# Designing a minibinder against ribosome-binding factor A

Ribosome-binding factor A is a bacterial protein that helps the small ribosomal subunit mature. The site addressed here consists of a helix near the C-terminus of the target chain and the neighbouring strands, and the binder is a helical protein of 94 residues. All structures and binding effects described here are model predictions, and experiments might show something different.

Target sequence: MYTRSDRIRKALIKEISDIIQRHVKDPRISGIVSVTDVEVSADYKYAKTYVSVFGTEEQKEQTLEALQDSTPYIRSEIGKRVRLRYTPEIEFIRDDSLERGSRITELIDKISRGEL

Starting binder sequence: MSKEEKKAEIEELVEELIELFEEVVEKPDNRIARKIGKKLLDKIMKKFKFSDKERRAIERAEKALENPDNGSKKERKEVVKELFEDLMELIEKQ

This is the structural model for those sequences.
């Protein structure tokens, strides 16, 4: 049995991902954006939304800026899709961990093969 | 891979590991960073040869980095740098 907090987190990950992919039309969003986690405050008034952004450093910065500018729209859409007493304020936080982990994996494999 | 190319790749590996684990220290609520970090250390210990003493030291350092009781964020980030610089030397010898 999942906690209420876990169910809300998973619902927000799913719905924010869909809103970004299908409904945010800002041209600064030039690549793939993955929502990796959502951390909801204890009072449910605030949600940190961690995103992985594919691209150059400039593309990543432009995408994050576009997402942050879109938070009023995204919050409105969340309110229609997720039944919460309060729809939390949304902050997007760039999270390079997934991309970095993939690069590290490639380096480990390359280095270990080079010794064989 | 030439010795110079191998050293450059190991240096990049260490730099990327330091960045990842500094994120783990800075943002302990980042579940993805913690999960990835643990998996990558396990992969390193499987792909490279370390003595049992070295393996235990790496495992103890990983555990300590995740515990905020082991110092300030700044202090724990310094431990991250030391761990992976030591790891670089061990991998270069292989």
């Amino acid at each position: 049995m999942y906690t209420r907090s876990d169910r809300i987190r998973k619902a927000l990950i799913k719905e924010i991902s869909d809103i970004i992919q299908r409904h945010v039309k800002d041209p600064r969003i030039s690549g793939i954006v993955s929502v990796t986690d959502v951390e909801v405050s204890a009072d449910y008034k605030y949600a940190k939304t961690y995103v992985s952004v594919f691209g150059t450093e400039e593309q990543k910065e432009q995408t994050l800026e576009a997402l942050q500018d879109s938070t009023p729209y995204i919050r409105s859409e969340i309110g229609k899709r997720v039944r919460l007493r309060y729809t939390p304020e949304i902050e997007f936080i760039r999270d390079d961990s997934l991309e970095r982990g993939s690069r590290i994996t490639e380096l480990i494999d390359k280095i270990s093969r080079g010794e064989l | 891979m030439s010795k110079e190319e191998k050293k450059a790749e190991i240096e990049e590996l260490v730099e990327e590991l330091i960045e990842l684990f500094e994120e783990v220290v800075e943002k302990p609520d980042n579940r993805i960073a913690r999960k990835i970090g643990k998996k990558l250390l396990d992969k390193i210990m499987k792909k490279f040869k370390f003595s049992d003493k070295e393996r235990r030291a790496i495992e103890r350092a990983e555990k300590a980095l995740e515990n905020p009781d082991n110092g300030s964020k700044k202090e724990r980030k310094e431990v991250v740098k030391e761990l992976f610089e030591d790891l670089m030397e061990l991998i270069e010898k292989q």

The target's helix presents a hydrophobic stripe of Ile104, Leu107, Ile108 and Ile111, bordered by charged residues such as Arg100, Asp109 and Lys110. The binder lays its helices 1 and 2 along this stripe, while the loop between them lies near the target's strands. Each candidate is made from the best design so far, called the parent sequence, and is compared with it.

## The two helices facing the hydrophobic stripe

As far as binding the target goes, the combination of M1K, I10K and I91V is predicted to be strongly detrimental. Lys10, in helix 1, still lies against the target's Ile111 and adds a salt bridge to its Glu115. However, the binder's N-terminal residue now only grazes the target's Lys110, and its Glu9 loses both packing and a salt bridge there. Val91, in helix 4, gives up slight contacts with the target's Ile111 and Glu115. Placing a charge beside the stripe may be costly, but the mutations cannot be judged separately.

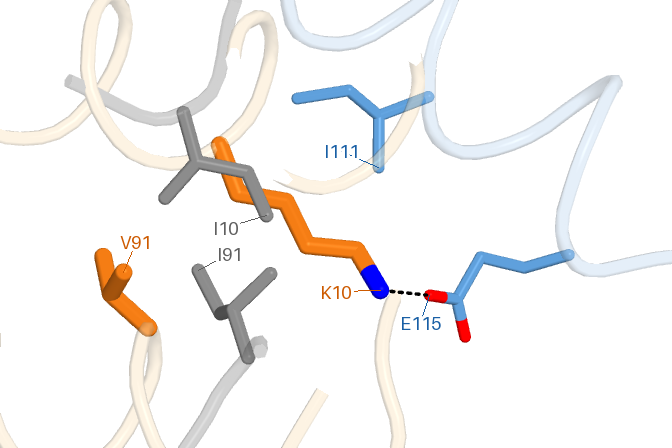
I10K and I91V near the target's Ile111 and Glu115, with old side chains in gray, new ones in orange and target residues in blue. Each close-up shows one of several predicted models, with close polar atoms joined by dashes; the description keeps to bonds found in a majority of the models.

Introducing K43R is expected to leave binding essentially intact. In helix 2, arginine does what lysine does, resting against the target's Thr105 and Ile108 and pairing with its Asp109. Both residues offer a long aliphatic stem and a positive tip, which probably makes them interchangeable here. The parent sequence keeps its lysine.

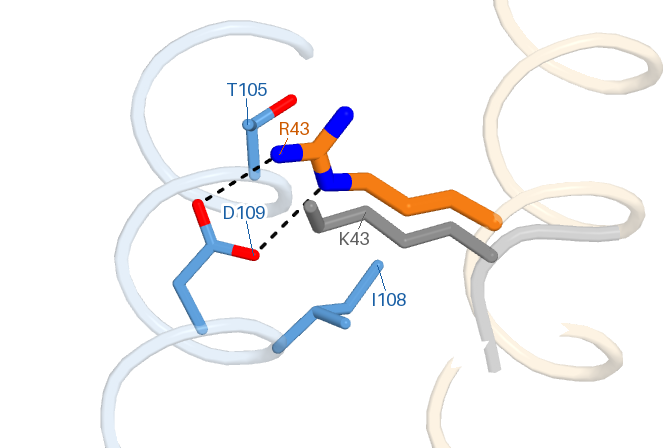
K43R beside the target's Thr105, Ile108 and Asp109.

The candidate carrying E23L falls far short of the parent sequence in predicted binding. Glu23, in helix 1, sits close to the like charge of the target's Asp95, so removing its charge might seem helpful. Yet the leucine variant cannot be placed reliably on the target, and the known contacts do not explain why.

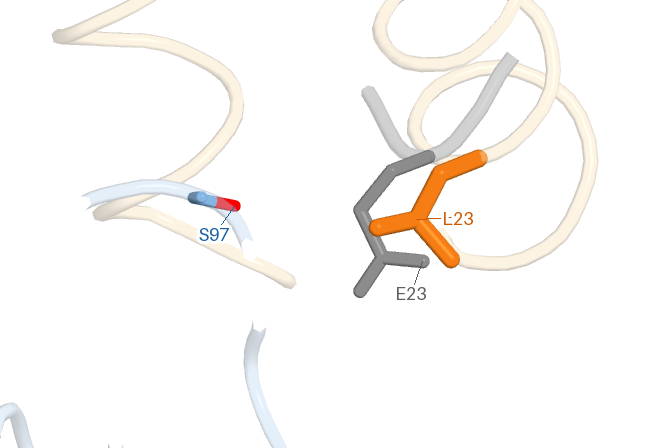
E23L near the target's Ser97, with the variant laid onto the earlier design's pose.

For I10Y, E19F and K27V together, the computed verdict is a large loss. In the parent sequence, helix 1 residues Ile10 and Glu19 rest on the target's Ile111 and Arg100, respectively, and the loop residue Lys27 brushes its Ile93. The variant has no dependable binding pose. The aromatic rings may crowd the helix contact, although no single mutation can be blamed.

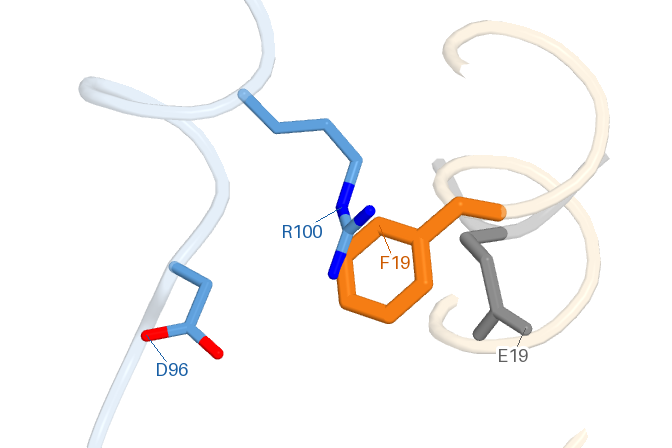
E19F near the target's Asp96 and Arg100, with the variant laid onto the earlier design's pose.

In terms of predicted binding, combining M1D, I10M and K43I is highly detrimental. These mutations replace the binder's contact with the target's Lys110, alter a side chain on its Ile111, and remove the charge that pairs with its Asp109. The modelled placement is too uncertain to show which change matters, and the starting design remains the parent sequence.

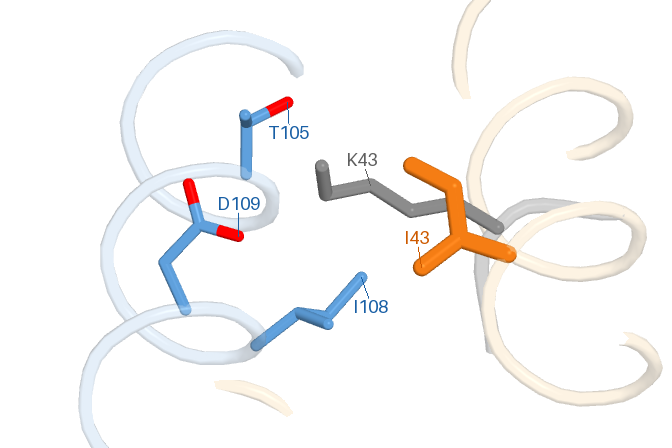
K43I by the target's Thr105, Ile108 and Asp109, with the variant laid onto the earlier design's pose.

## Around the connecting loop and the start of helix 2

Introducing E9L, L20F and D29G is predicted to raise binding. In helix 1, Leu9 gives up the glutamate's salt bridge to the target's Lys110 but still lies against that residue and Ile111. Phe20 keeps the leucine's contacts with the target's Ser97 and Ile104 and also reaches Arg100. In the loop, Gly29 removes a negative charge close to the target's Glu39, and the binder's Asn30 settles against the target's Tyr50. The salt bridge to the target's Arg100 shifts from the binder's Glu16 to Glu19.

Broader hydrophobic contact and reduced repulsion are both plausible explanations, but the credit belongs to the set. This candidate becomes the parent sequence.

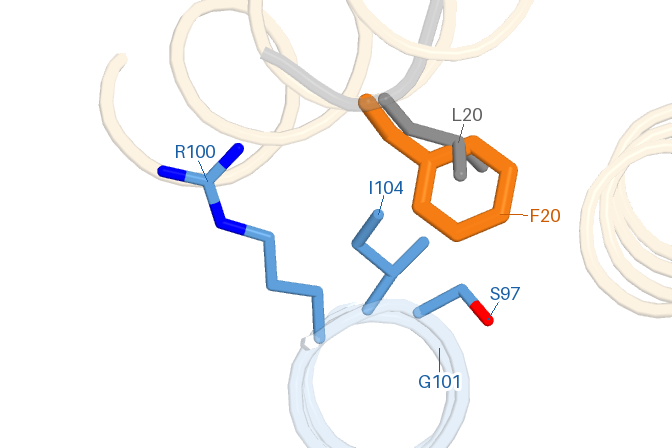
L20F among the target's Ser97, Arg100, Gly101 and Ile104.

A candidate with I36V roughly matches the new parent sequence in modelled binding. Ile36, in helix 2, rests on the target's Ser97 and Leu98, which the shorter valine only skims. The binder's Ile32 picks up contact with Leu98, perhaps making up the difference. The mutation is not carried forward.

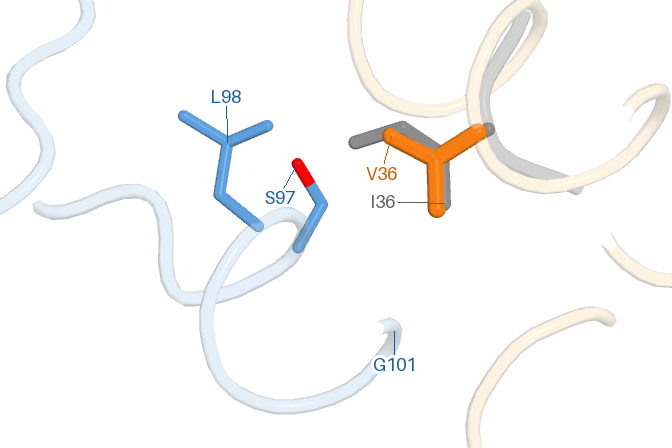
V36 of the I36V variant facing the target's Ser97, Leu98 and Gly101.

With A33I, the predicted result is a loss. Alanine at this helix 2 position hardly reaches the target's Ser97, whereas isoleucine presses against it. Meanwhile, the binder's Asn30 loses its contact with the target's Tyr50 and its hydrogen bond to Asp95. The added bulk may displace the loop, so that filling one gap costs interactions nearby.

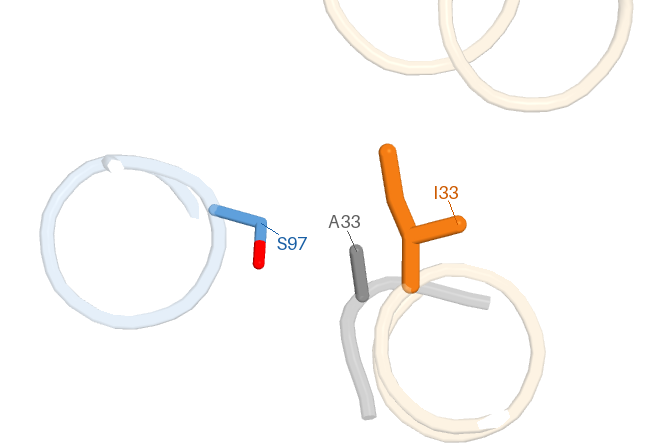
A33I next to the target's Ser97.

As far as computed binding goes, R31Y is detrimental. Arg31, at the start of helix 2, lies against the target's Arg9 despite their like charges, and its backbone forms a hydrogen bond with the target's Asp37. Tyrosine keeps only a slight touch on Asp37, and the binder's Asn30 again leaves the target's Tyr50. The interactions lost apparently outweigh any relief from repulsion.

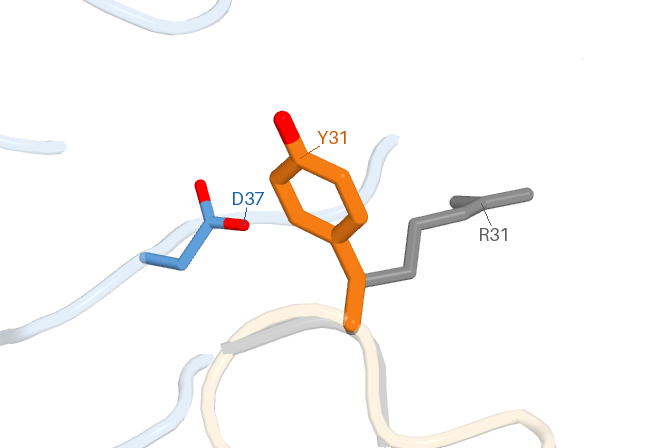
R31Y near the target's Asp37, with the old binder laid onto the new pose.

Introducing I32T is expected to strengthen binding. Isoleucine at this helix 2 position simply rests on the target's Thr36. Threonine keeps that contact, forms a hydrogen bond to the backbone of Thr36 and lies against the target's Asp37, to which its own backbone also hydrogen-bonds. The binder's Phe20 loses contact with the target's Arg100. A small, branched side chain with a hydroxyl seems to suit this strand, whose polar groups isoleucine's side chain cannot satisfy. I32T joins the parent sequence.

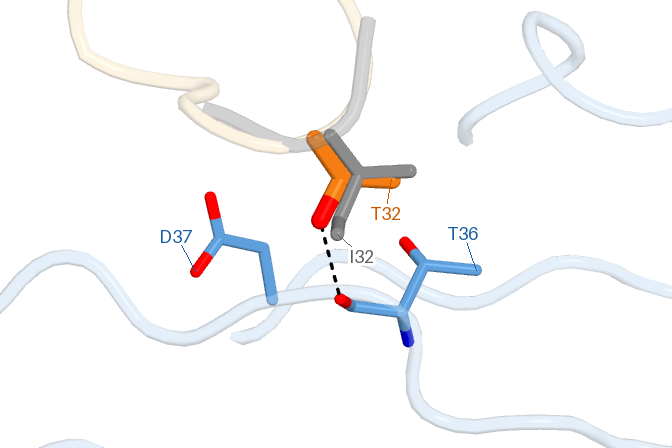
I32T against the target's Thr36 and Asp37.

## Along the target's helix and its borders

The candidate bearing E19D performs about as well as the parent sequence in predicted binding. Glu19, in helix 1, lies along the target's Arg100 and forms a salt bridge with it, while the shorter aspartate scarcely reaches it. The binder's Phe20 regains contact with that arginine, which may compensate. This salt bridge appears dispensable on its own, but the parent sequence keeps Glu19.

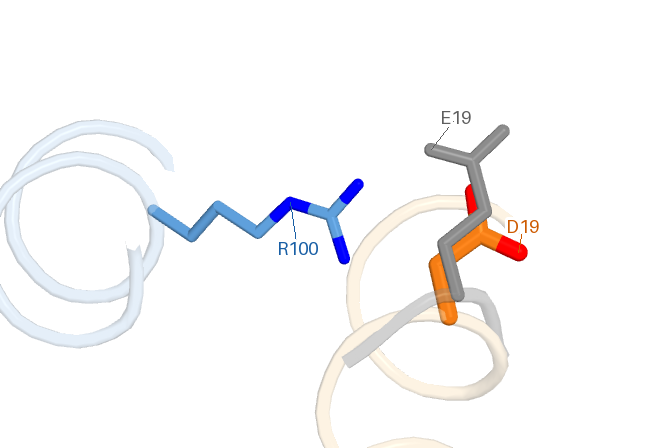
E19D beside the target's Arg100.

For L40D, the computed verdict is neutral. Leu40, in helix 2, rests on the target's Gly101 and Ile104. Aspartate keeps the Ile104 contact and forms a hydrogen bond to the target's Thr105, while the binder's Leu13 gains contact with Ile104. A charge beside a hydrophobic surface is often costly, but here a polar partner may offset the penalty. Leu40 stays.

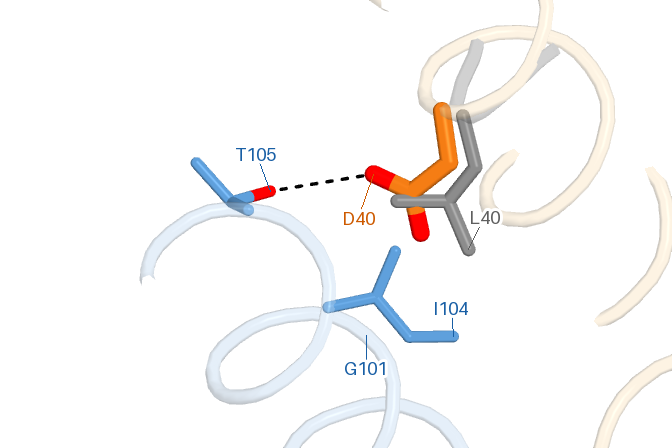
L40D near the target's Gly101, Ile104 and Thr105.

Where predicted binding is concerned, K43L makes little difference. Leucine cannot form the salt bridge to the target's Asp109, but it preserves the packing against Thr105 and Ile108. Taken with K43R, this suggests that the aliphatic part of this helix 2 side chain matters more than its charge. The parent sequence is unchanged.

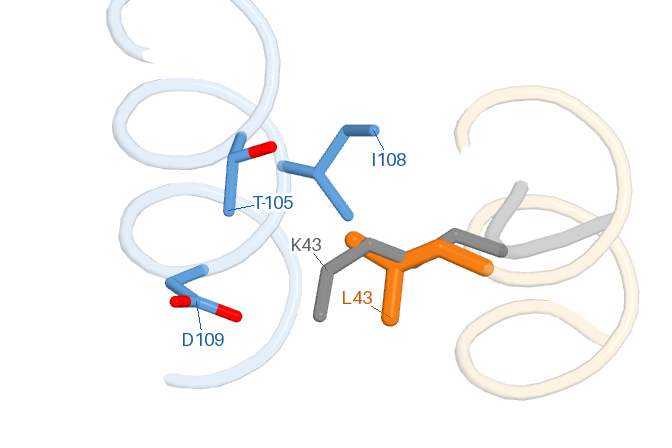
K43L alongside the target's Thr105, Ile108 and Asp109.

Introducing L13E, T32D and F48R is predicted to lower binding sharply. In the parent sequence, Leu13 of helix 1 covers the target's Leu107, Ile108 and Ile111. Phe48, in the loop after helix 2, lies on the target's Ile111 and Ser112, and Thr32 engages its strand. No trustworthy pose emerges for the variant. Charges on the stripe and an aspartate beside the target's Asp37 could each be harmful, but their effects are not separated.

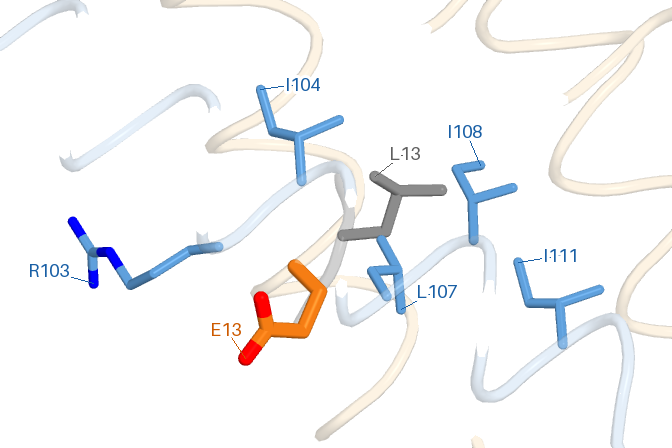
L13E facing the target's Arg103, Ile104, Leu107, Ile108 and Ile111.

A candidate combining E16S, L17Y and A33G lags far behind the parent sequence in modelled binding. In helix 1, Ser16 and Tyr17 both still touch the target's Ile104, but serine cannot keep the salt bridge to Arg100 that Glu16 makes in the current parent. The binder's Glu23 pairs with that arginine instead. Gly33, like alanine, only brushes the target's Ser97. The contacts alone hardly account for so large a drop, though a bulkier residue at 17 or a helix-weakening glycine may contribute.

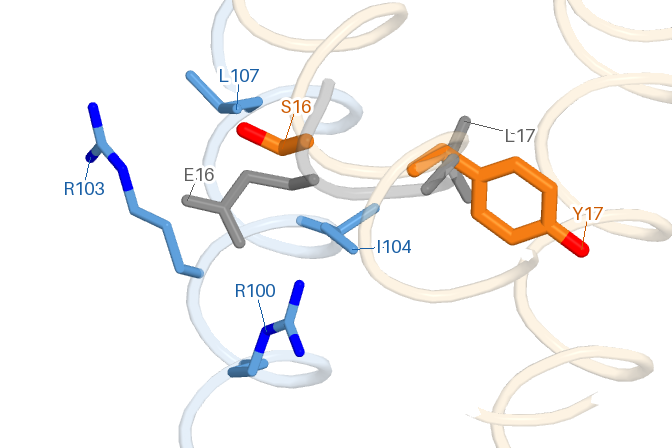
E16S and L17Y near the target's Arg100, Arg103, Ile104 and Leu107.

For E16F, F20M and I36Y together, the prediction is a heavy loss. The mutations remove the charge of the binder's Glu16, replace the ring lying on the target's Ser97 and Ile104, and enlarge the side chain facing its Ser97 and Leu98. The variant's position on the target is uncertain, so crowding near the start of the target's helix is only a possible explanation.

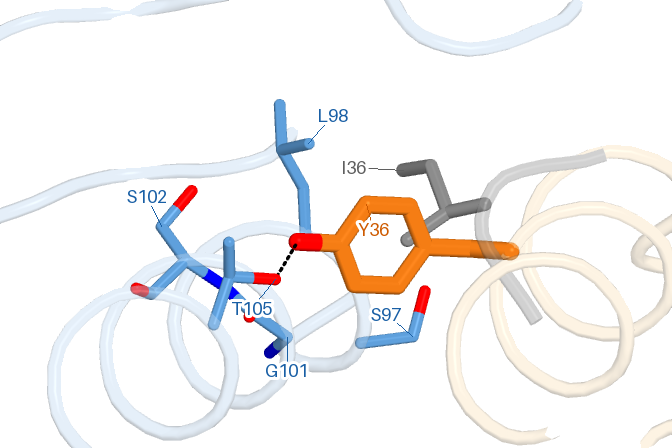
I36Y near the target's Ser97, Leu98, Gly101, Ser102 and Thr105.

## The connecting loop and neighbouring helix 1

As far as binding the target goes, K27N is predicted to be beneficial. Lys27, in the loop, makes only glancing contacts with the target's Tyr50, Ile93 and Arg94, whereas asparagine sits against Tyr50. The binder's Thr32 adds a hydrogen bond to the target's Asp37, and its Leu13 and Phe20 gain contact with the target's Ile104 and Arg100, respectively. The shorter, neutral side chain may let the loop and helices seat more closely. K27N is carried into the parent sequence.

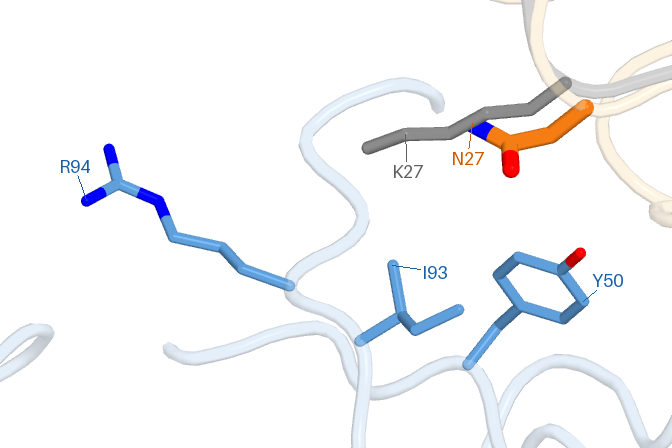
K27N near the target's Tyr50, Ile93 and Arg94.

Introducing E16K, E19A and N27G is expected to weaken binding greatly. Both helix 1 glutamates lose their salt bridges to the target's Arg100, although the binder's Glu23 forms one instead. Lys16 lies on the target's Arg103, Ile104 and Leu107, bringing positive charge to an already basic patch. Gly27 leaves the target's Tyr50, and the binder's Arg31 and Thr32 lose a salt bridge to the target's Asp6 and a hydrogen bond to its Thr36 backbone, respectively. Charge mismatch and a looser loop may both contribute.

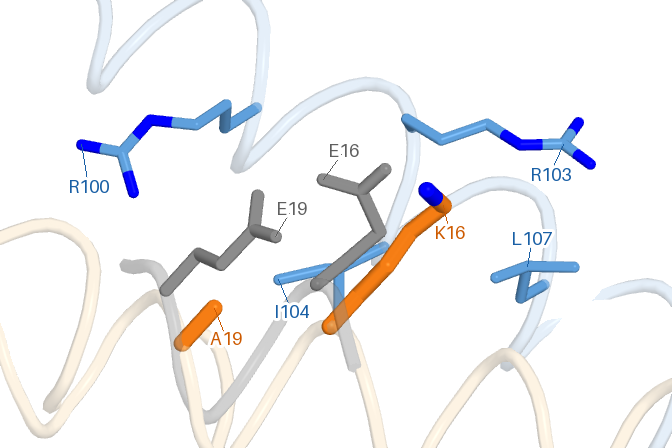
E16K and E19A beside the target's Arg100, Arg103, Ile104 and Leu107.

## The resulting interface

The best design overall carries E9L, L20F, K27N, D29G and I32T. It is predicted to bind far better than the starting design, and its interface is modelled with confidence.

Final binder sequence: MSKEEKKALIEELVEELIEFFEEVVENPGNRTARKIGKKLLDKIMKKFKFSDKERRAIERAEKALENPDNGSKKERKEVVKELFEDLMELIEKQ

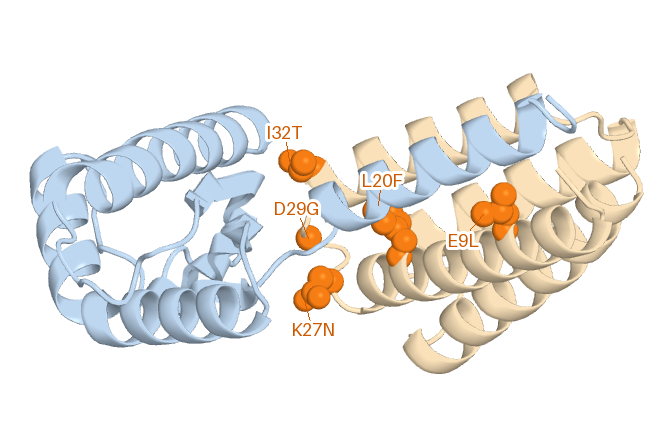
The whole final complex, with the target in pale blue, the binder in pale orange and the side chains that differ from the start as orange spheres.

## What the target asks of a binder

The predictions favor a hydrophobic cover for the target's Ile104, Leu107, Ile108 and Ile111, supplied by binder residues Leu9, Ile10, Leu13, Leu17, Phe20, Ile44 and Phe48. Candidates that put charges at 10, 13 or 48 fare poorly, though always alongside other mutations. Helix 2 is more forgiving, accepting valine at 36, aspartate at 40, and arginine or leucine at 43.

Opposite the target's Arg100 and Arg103, the predictions favor acidic side chains, here the binder's Glu12, Glu16 and Glu19. Position 19 tolerates aspartate, while every combination that replaces Glu16 does much worse.

Near the target's strands, the predictions favor compact polar residues: asparagine at binder position 27 against the target's Tyr50, and threonine at 32 to hydrogen-bond with its Thr36 and Asp37. Gly29 belongs to a favorable set, and Asn30 and Arg31 help hold this region. The substitutions to avoid are leucine for the binder's Glu23, tyrosine for its Arg31 and a bulky isoleucine for its Ala33, each of which lowers predicted binding on its own.